# Shaping a nanobody against a Rap1a immunity protein

The target is a Rap1a immunity protein domain-containing protein from Sphingopyxis sp. RIFCSPHIGHO2_12_FULL_65_19. Its binding site is largely helical, with neighbouring loops, and mixes hydrophobic and polar side chains.

Target sequence: MLAAALLVLPSSAHAEATGREFLQNIDKGGESAEVYKLALFAYSTGIGWAHSAMTNDGAAPAYCVPDTLSITADQVLSMVREAVKAQPELKELPAGLVVWAAYLYTFPCRP

Starting nanobody: EVQLVESGGGLVQAGGSLRLSCVASGITRRMLLLAWYRQPPGNERDWVATIALSVTYYADSVKGRFTVSRDNAKNTLYLQMNSLEPEDTATYYCWDFNNRIWGQGTLVTVSS

Co-folded model of the target and the binder:
């Protein structure tokens, strides 16, 4: 029932929460803040897997994380905050795209 | 090194259209997140539109009137501006988020 009805849903401008919504919920603290931090980390993990797969196949990397770094959920949040501080309009984008932009901002590859 | 040069600005009547271009030189393959900003006379810089890969996002004030696009073969970012209003008068800048570099700007003046 749900699957058939959902196939024709209108444009889902609200399908993915924005960086603003994520940061506001994290800033409020409490149980929901932890859920939002884990969701940012999930975006980070998915992006990292896709990026590694493409670069292992020979694609030029979009960003360059040092081999010695293990990126945690708190570090992903810190990266997002710094990217948004540098370009506040980023927070109006979908949260997954904001995480991707945070990687681009934090880990530029050498020219 | 990467350099961005905007062009296509000028004087246009309200209701008119302009197409801005931003050409990148010193090419890298990392131009993945690009944006247009504008600075109205005497005011702060405002975000206009972003293109990330193939997905576009717009400020509320320009939705439905402006379209951002890119031509990867020419390393060029475009901004098609339709239904221009005097409030759209500004210097328009392109921004490459990956390389953290601004273009020099191109002036758009919309007369009533």
């Amino acid at each position: 029932m749900l699957a058939a009805a959902l196939l024709v849903l209108p444009s889902s401008a609200h399908a993915e929460a924005t960086g603003r919504e994520f940061l506001q919920n994290i800033d409020k603290g409490g149980e929901s803040a932890e859920v939002y931090k884990l969701a940012l980390f999930a975006y980070s993990t998915g992006i990292g897997w896709a990026h590694s797969a493409m670069t292992n196949d020979g694609a030029a990397p979009a960003y360059c994380v040092p081999d010695t770094l293990s990126i945690t959920a708190d570090q992903v949040l810190s990266m997002v905050r710094e990217a948004v501080k540098a370009q506040p309009e980023l927070k109006e984008l979908p949260a997954g795209l904001v995480v991707w932009a945070a990687y681009l901002y934090t880990f530029p590859c050498r020219p | 090194e990467v350099q961005l040069v905007e062009s296509g600005g000028g004087l246009v009547q309200a209701g008119g259209s302009l197409r801005l271009s931003c050409v990148a030189s010193g090419i890298t393959r990392r131009m993945l997140l690009l944006a247009w900003y504008r600075q109205p006379p005497g005011n702060e810089r405002d975000w206009v539109a972003t293109i990330a890969l193939s997905v576009t996002y717009y400020a509320d004030s320009v939705k439905g009137r402006f379209t951002v696009s890119r031509d990867n073969a020419k390393n060029t970012l475009y901004l098609q501006m339709n239904s221009l209003e005097p409030e759209d008068t500004a210097t328009y800048y392109c921004w490459d988020f990956n390389n953290r570099i601004w273009g020099q700007g191109t002036l758009v003046t919309v007369s009533s």

Numbering runs sequentially along each chain, with no antibody scheme. All structures and outcomes here are computed predictions, and real binding may differ.

Each step makes several replacements in the template, the best design so far. They carry forward only if the variant beats it.

## The CDR loops and the helical face

Problem: Does L32->I + Y57->H + N98->S give the target a stronger partner than the starting template?

Solution: No, a weaker one is predicted. In the template, CDR1's L32 rests against target A62 and W100, CDR2's Y57 covers target L93, P94 and L97, and CDR3's N98 grazes target A62 and L104. The variant has no reliable pose. A smaller, more polar histidine may suit that hydrophobic patch poorly.

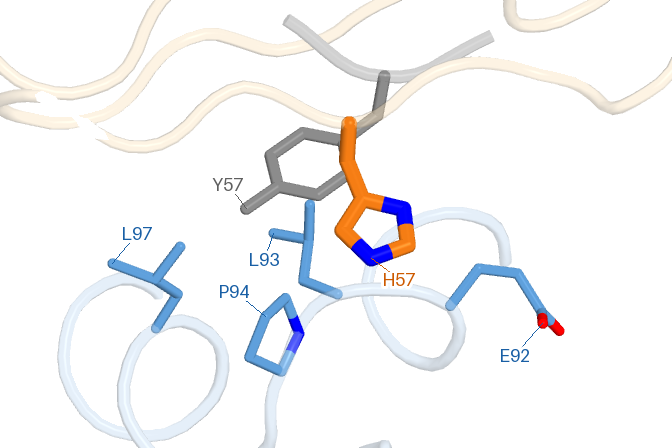
Y57->H near target L93, P94 and L97, with the old side chain gray, the new one orange and target residues blue. Dashes in these pictures mark polar contacts in a single prediction; the text counts only contacts that most of the models share.

Problem: What is the net effect on binding of M31->Q + L32->Y + Y57->F + F97->V?

Solution: A predicted net gain, making this the template. The pose shifts, and the larger Y32 reaches target L104 as well as A62 and W100. V97 gives up phenylalanine's contacts with target Q87, L90 and A101, but its backbone hydrogen-bonds to target Y105. F57 keeps only target L97, and position 31 still has no lasting contact. More bulk in CDR1 and less in CDR3 may seat the binder better.

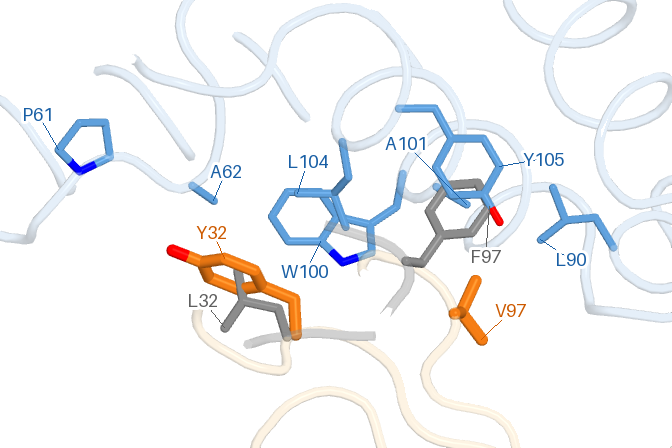
F97->V and L32->Y near target A62, L90, W100, L104 and Y105.

Problem: Does the L33->M + W95->R variant lose affinity?

Solution: Yes, predicted affinity falls sharply, and no trustworthy pose emerges. The template's L33 lies against target W100, A101 and L104, and its W95 against target Q87, E89 and L90. Arginine could in principle pair with the glutamate, but probably cannot replace tryptophan's broad ring.

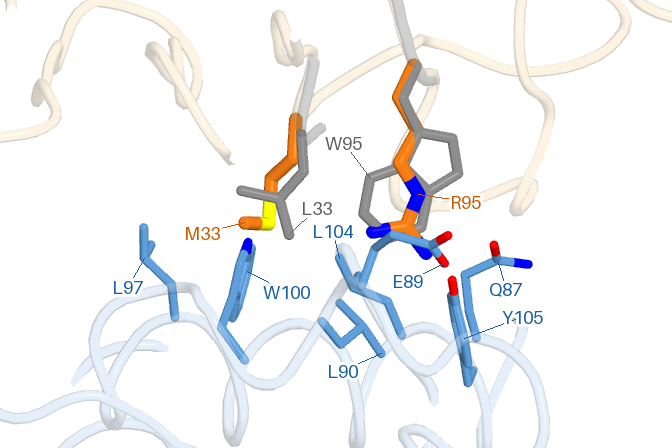
L33->M and W95->R, laid onto the template's pose, near target Q87, E89, L90 and W100.

Problem: How does binding shift, if at all, with Y32->L + V97->F + R100->K?

Solution: It shifts far downward in the model. L32 keeps tyrosine's partners, and K100 stays on target Y105. F97 spreads across target Q87, L90, A101 and L104 but loses the backbone hydrogen bond to Y105. Meanwhile, binder L33, W95 and N98 let go of target W100, E89 and L104, respectively. The ring may gain its contacts at its neighbours' expense.

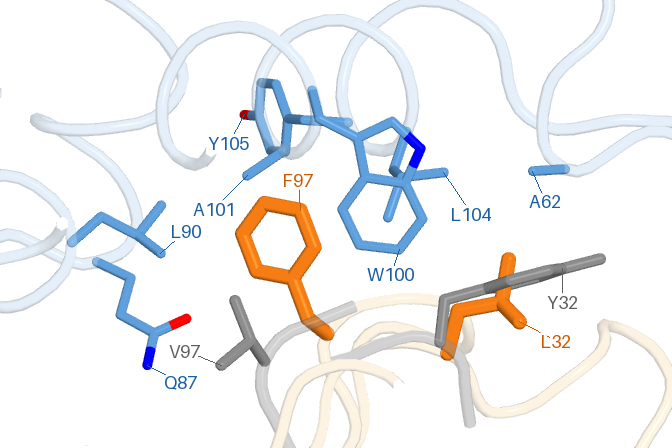
V97->F and Y32->L near target Q87, L90, W100, L104 and Y105.

Problem: If you tried R29->S + Y32->W + T50->I + V97->D, what outcome would you anticipate?

Solution: A steep predicted decline, with no dependable pose. In the template, R29 only brushes target P108 and T50 touches target L97. Aspartate puts a charge where valine meets the ring of target Y105, and tryptophan may crowd the space beside target W100. Either could contribute.

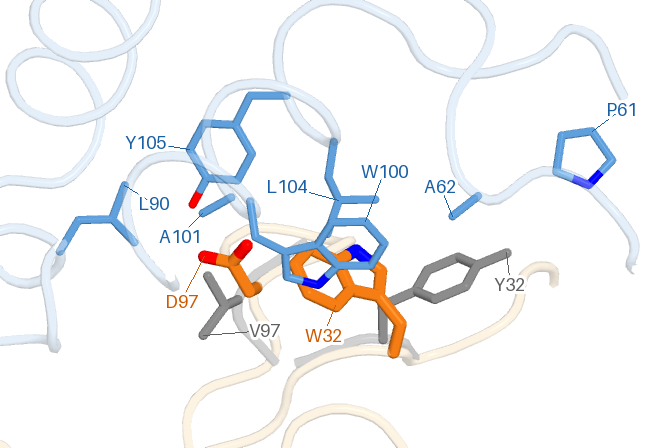
Y32->W and V97->D, laid onto the template's pose, near target A62, W100, L104 and Y105.

## CDR3 and its CDR1 neighbours

Problem: Is L33->M + V97->M + N98->Y + R100->F an upgrade over the template?

Solution: No, it is a predicted downgrade. M97 reaches target Q87, L90, A101 and L104 but loses Y105 and its hydrogen bond. Y98 stays on target L104, and F100 adds target Q87. However, binder positions 32 and 33 both lose target W100, and W95 loses target E89. Extra hydrophobic bulk in CDR3 apparently does not compensate.

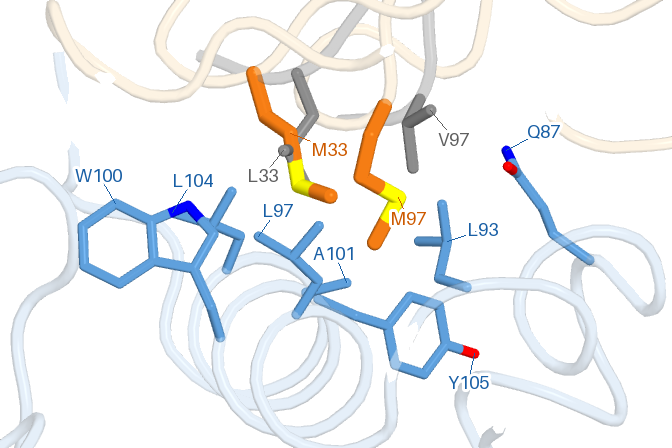
L33->M and V97->M near target Q87, W100, A101 and L104.

Problem: Does Y32->L + V97->F + N98->Q make a stronger partner for the target?

Solution: No, the model expects a weaker one. L32 and Q98 keep their predecessors' partners, while F97 again trades a hydrogen bond for wider packing. The pose moves, taking the binder's framework W47 off target L93 and P94 and onto E89. Both variants that restore L32 and F97 fare worse, suggesting that Y32, V97 or their combination matters.

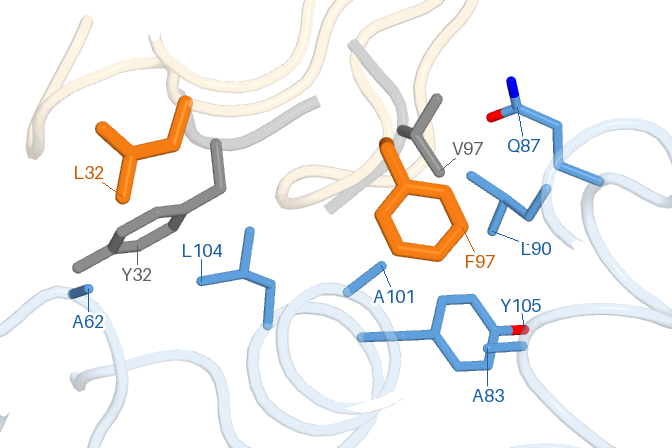
V97->F and Y32->L, with the old binder laid onto the new pose, near target A62, Q87, L90 and Y105.

Problem: What net effect does Y32->M + L33->N have on binding?

Solution: A large predicted loss, and the binder cannot be placed reliably. Methionine removes the ring beside target A62, W100 and L104. Asparagine puts a polar amide against target W100, A101 and L104, where it would probably shed water without finding good hydrogen-bond partners.

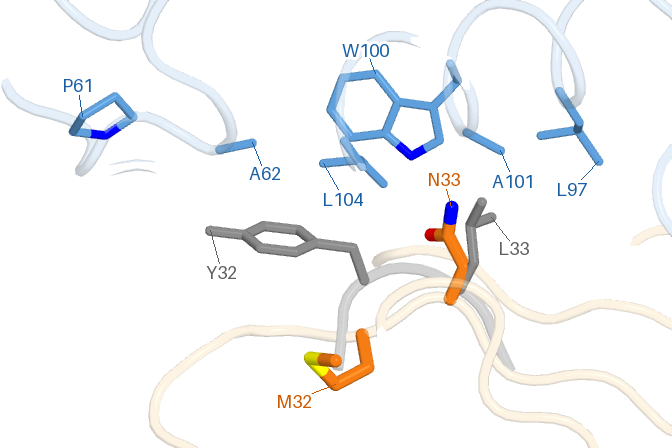
L33->N and Y32->M, laid onto the template's pose, near target A62, W100, A101 and L104.

Problem: Does V97->T + R100->P cost the binder affinity?

Solution: Yes, a great deal by prediction, and the pose is uncertain. Both original residues touch target Y105. Threonine keeps valine's shape but adds polarity, while proline removes a long side chain and may distort CDR3's backbone.

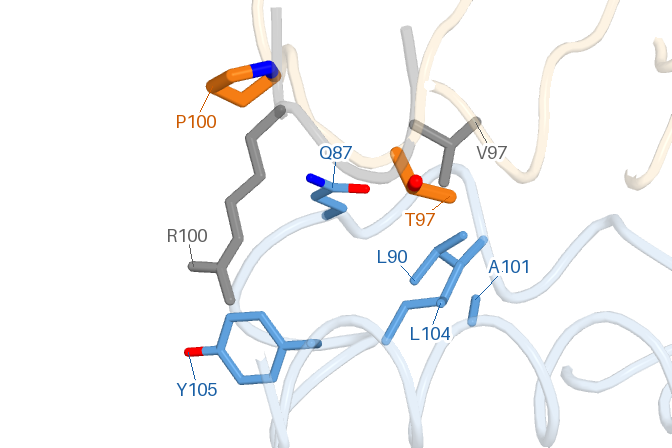
V97->T and R100->P near target Q87, L104 and Y105.

## Around CDR2 and the target's tryptophan

Problem: Which way, if any, does binding shift with R29->L + T50->A + R100->K?

Solution: Upward in the model, and this becomes the template. K100 touches target Q87 as well as Y105. L29 has no lasting contact, and A50 only skims target L97. Elsewhere, Y32's backbone gains a hydrogen bond to target W100, and binder W47 and D60 reach target E92 and H14, though V97 leaves target Y105. A smaller residue at 50 may let the binder resettle. Lysine also appears in an earlier loss, so it is no guarantee.

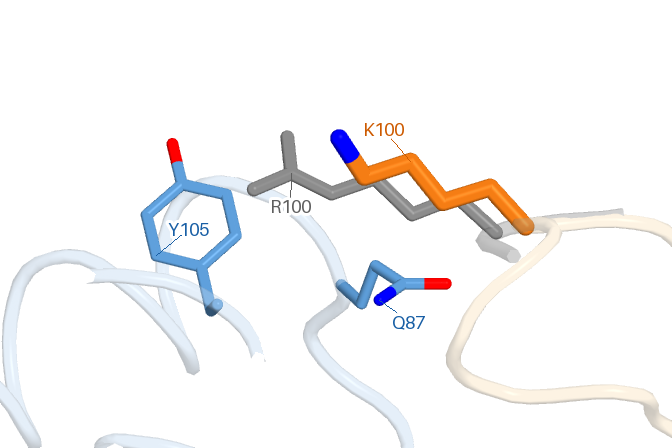
R100->K near target Q87 and Y105.

Problem: What would you expect from Y32->R + L33->F + F57->I?

Solution: A severe predicted decline, without a credible pose. Arginine brings charge to tyrosine's spot against target A62 and L104. Phenylalanine may be too large for leucine's place by target L97 and A101, and isoleucine removes the ring lying on target L97.

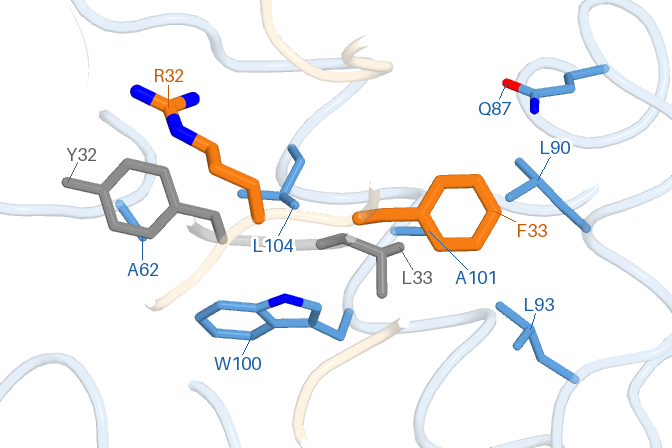
L33->F and Y32->R near target A62, W100, A101 and L104.

Problem: Is Y32->P + A50->G + V97->L an upgrade for binding?

Solution: No, it is a major computed downgrade. P32 keeps the backbone hydrogen bond to target W100 but loses A62, and G50 has no lasting contact. L97 in the binder gains target L90, A101 and L104 but loses valine's backbone hydrogen bond to target Q87. Framework Y37 also leaves target E92 and L93. Again, a larger side chain at 97 accompanies losses elsewhere.

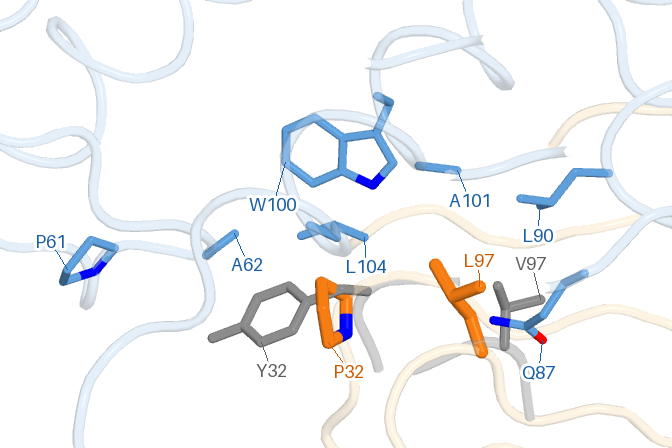
Y32->P and V97->L near target A62, Q87, L90, W100 and L104.

Problem: Does F57->Y + N98->D give the target a stronger partner?

Solution: Yes, a stronger one is predicted, and it becomes the template. Y57 keeps a ring on target L97, and D98 sits more closely against target L104 than asparagine does. Binder L53 picks up target M54, while D60 leaves target H14. The contacts do not explain why an acid would suit this spot.

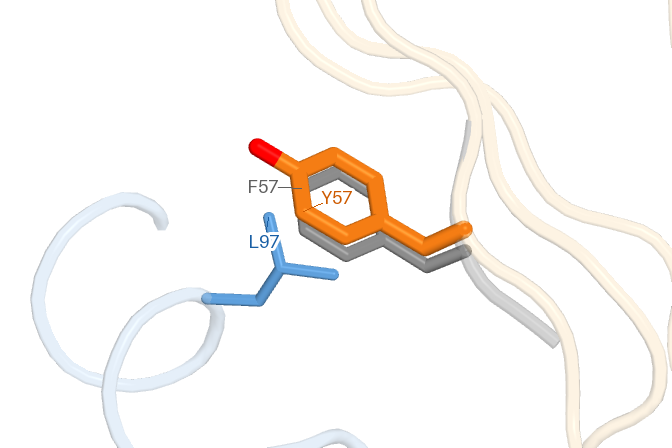
F57->Y near target L97.

Problem: What is the net effect of Y32->R + L53->I + Y57->F + V97->T?

Solution: A heavy predicted loss, with no convincing pose. The template's Y32 contacts target A62, W100 and L104, its L53 meets target M54, and V97's backbone bonds to target Q87. F57 works in earlier templates, so suspicion falls more on the other replacements, including the charged R32.

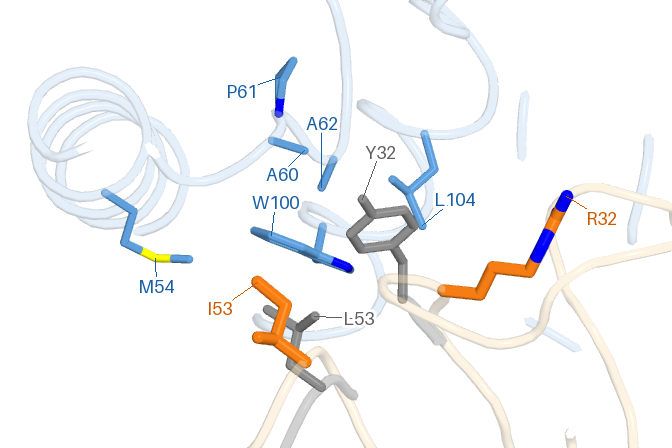
Y32->R and L53->I near target M54, A62, W100 and L104.

Problem: Does the Y32->R + L33->I + L53->I variant lose affinity?

Solution: Yes, modelled affinity drops steeply, and the pose is again unresolved. Isoleucine branches closer to the backbone than leucine, which may spoil the fit of position 33 against target W100 and A101, or 53 against target M54. Every variant with R32 fares badly, though it is never tested alone.

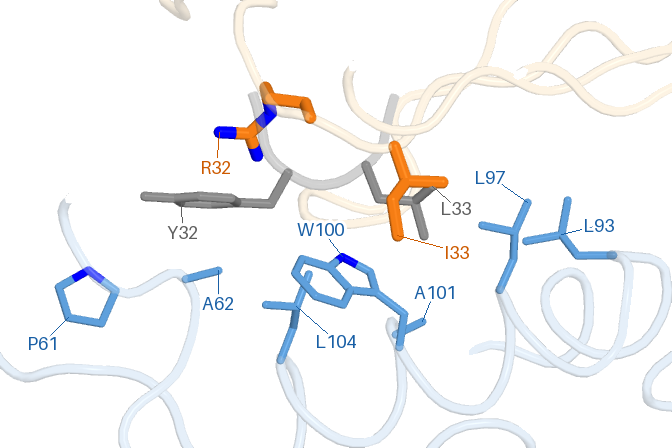
L33->I and Y32->R near target A62, W100, A101 and L104.

Problem: How does binding respond to Y32->I + L33->M + A50->M + V97->L?

Solution: It shifts far downward by prediction, with no reliable placement. The replacements are all hydrophobic, but they remove the ring beside target W100, reshape its neighbour and add bulk near target L97 and Q87. Shape probably matters as much as hydrophobicity here.

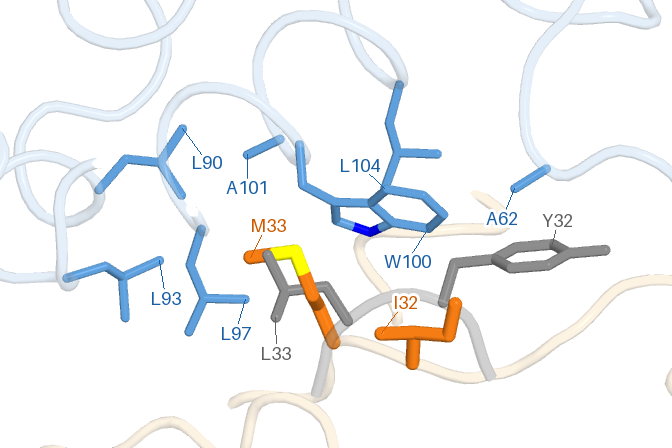
L33->M and Y32->I near target A62, L97, W100 and L104.

## The whole interface

The best design is the template produced by F57->Y + N98->D. It has a confidently modelled interface and is predicted to bind far better than the start. Its net changes are R29->L + M31->Q + L32->Y + T50->A + F97->V + N98->D + R100->K.

Final sequence: EVQLVESGGGLVQAGGSLRLSCVASGITLRQYLLAWYRQPPGNERDWVAAIALSVTYYADSVKGRFTVSRDNAKNTLYLQMNSLEPEDTATYYCWDVDNKIWGQGTLVTVSS

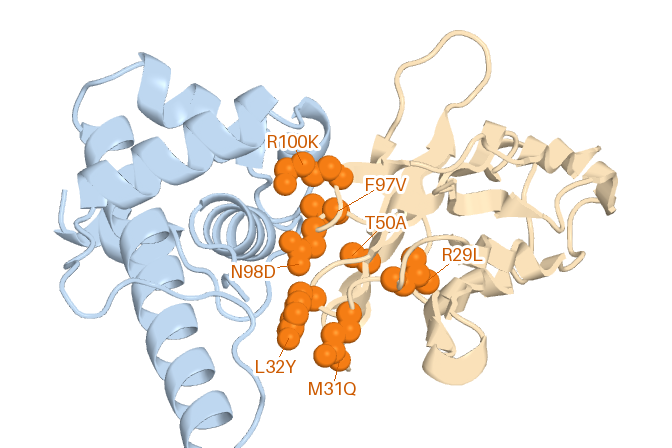
The final complex, with the target pale blue, the binder pale orange and side chains that differ from the start as orange spheres.

What does this target want? Because replacements come in groups, individual preferences are inferences. The predictions favor tyrosine at binder position 32 and leucine at 33, together covering target A62, W100, A101 and L104. In CDR2 they favor a small residue at 50, leucine at 53 against target M54, and tyrosine or phenylalanine at 57 on target L97.

In CDR3 they favor W95 across target Q87, E89 and L90, with a compact V97 whose backbone bonds to Q87. D98 beside target L104 and K100 on target Q87 and Y105 complete that edge. Framework Y37 and W47, never varied, cover the target's stretch from E89 to P94.

The predictions argue against charge at binder positions 32 and 95, replacing L33, and larger or more polar side chains at 97. They favor keeping the whole interface seated over adding contacts at any one position.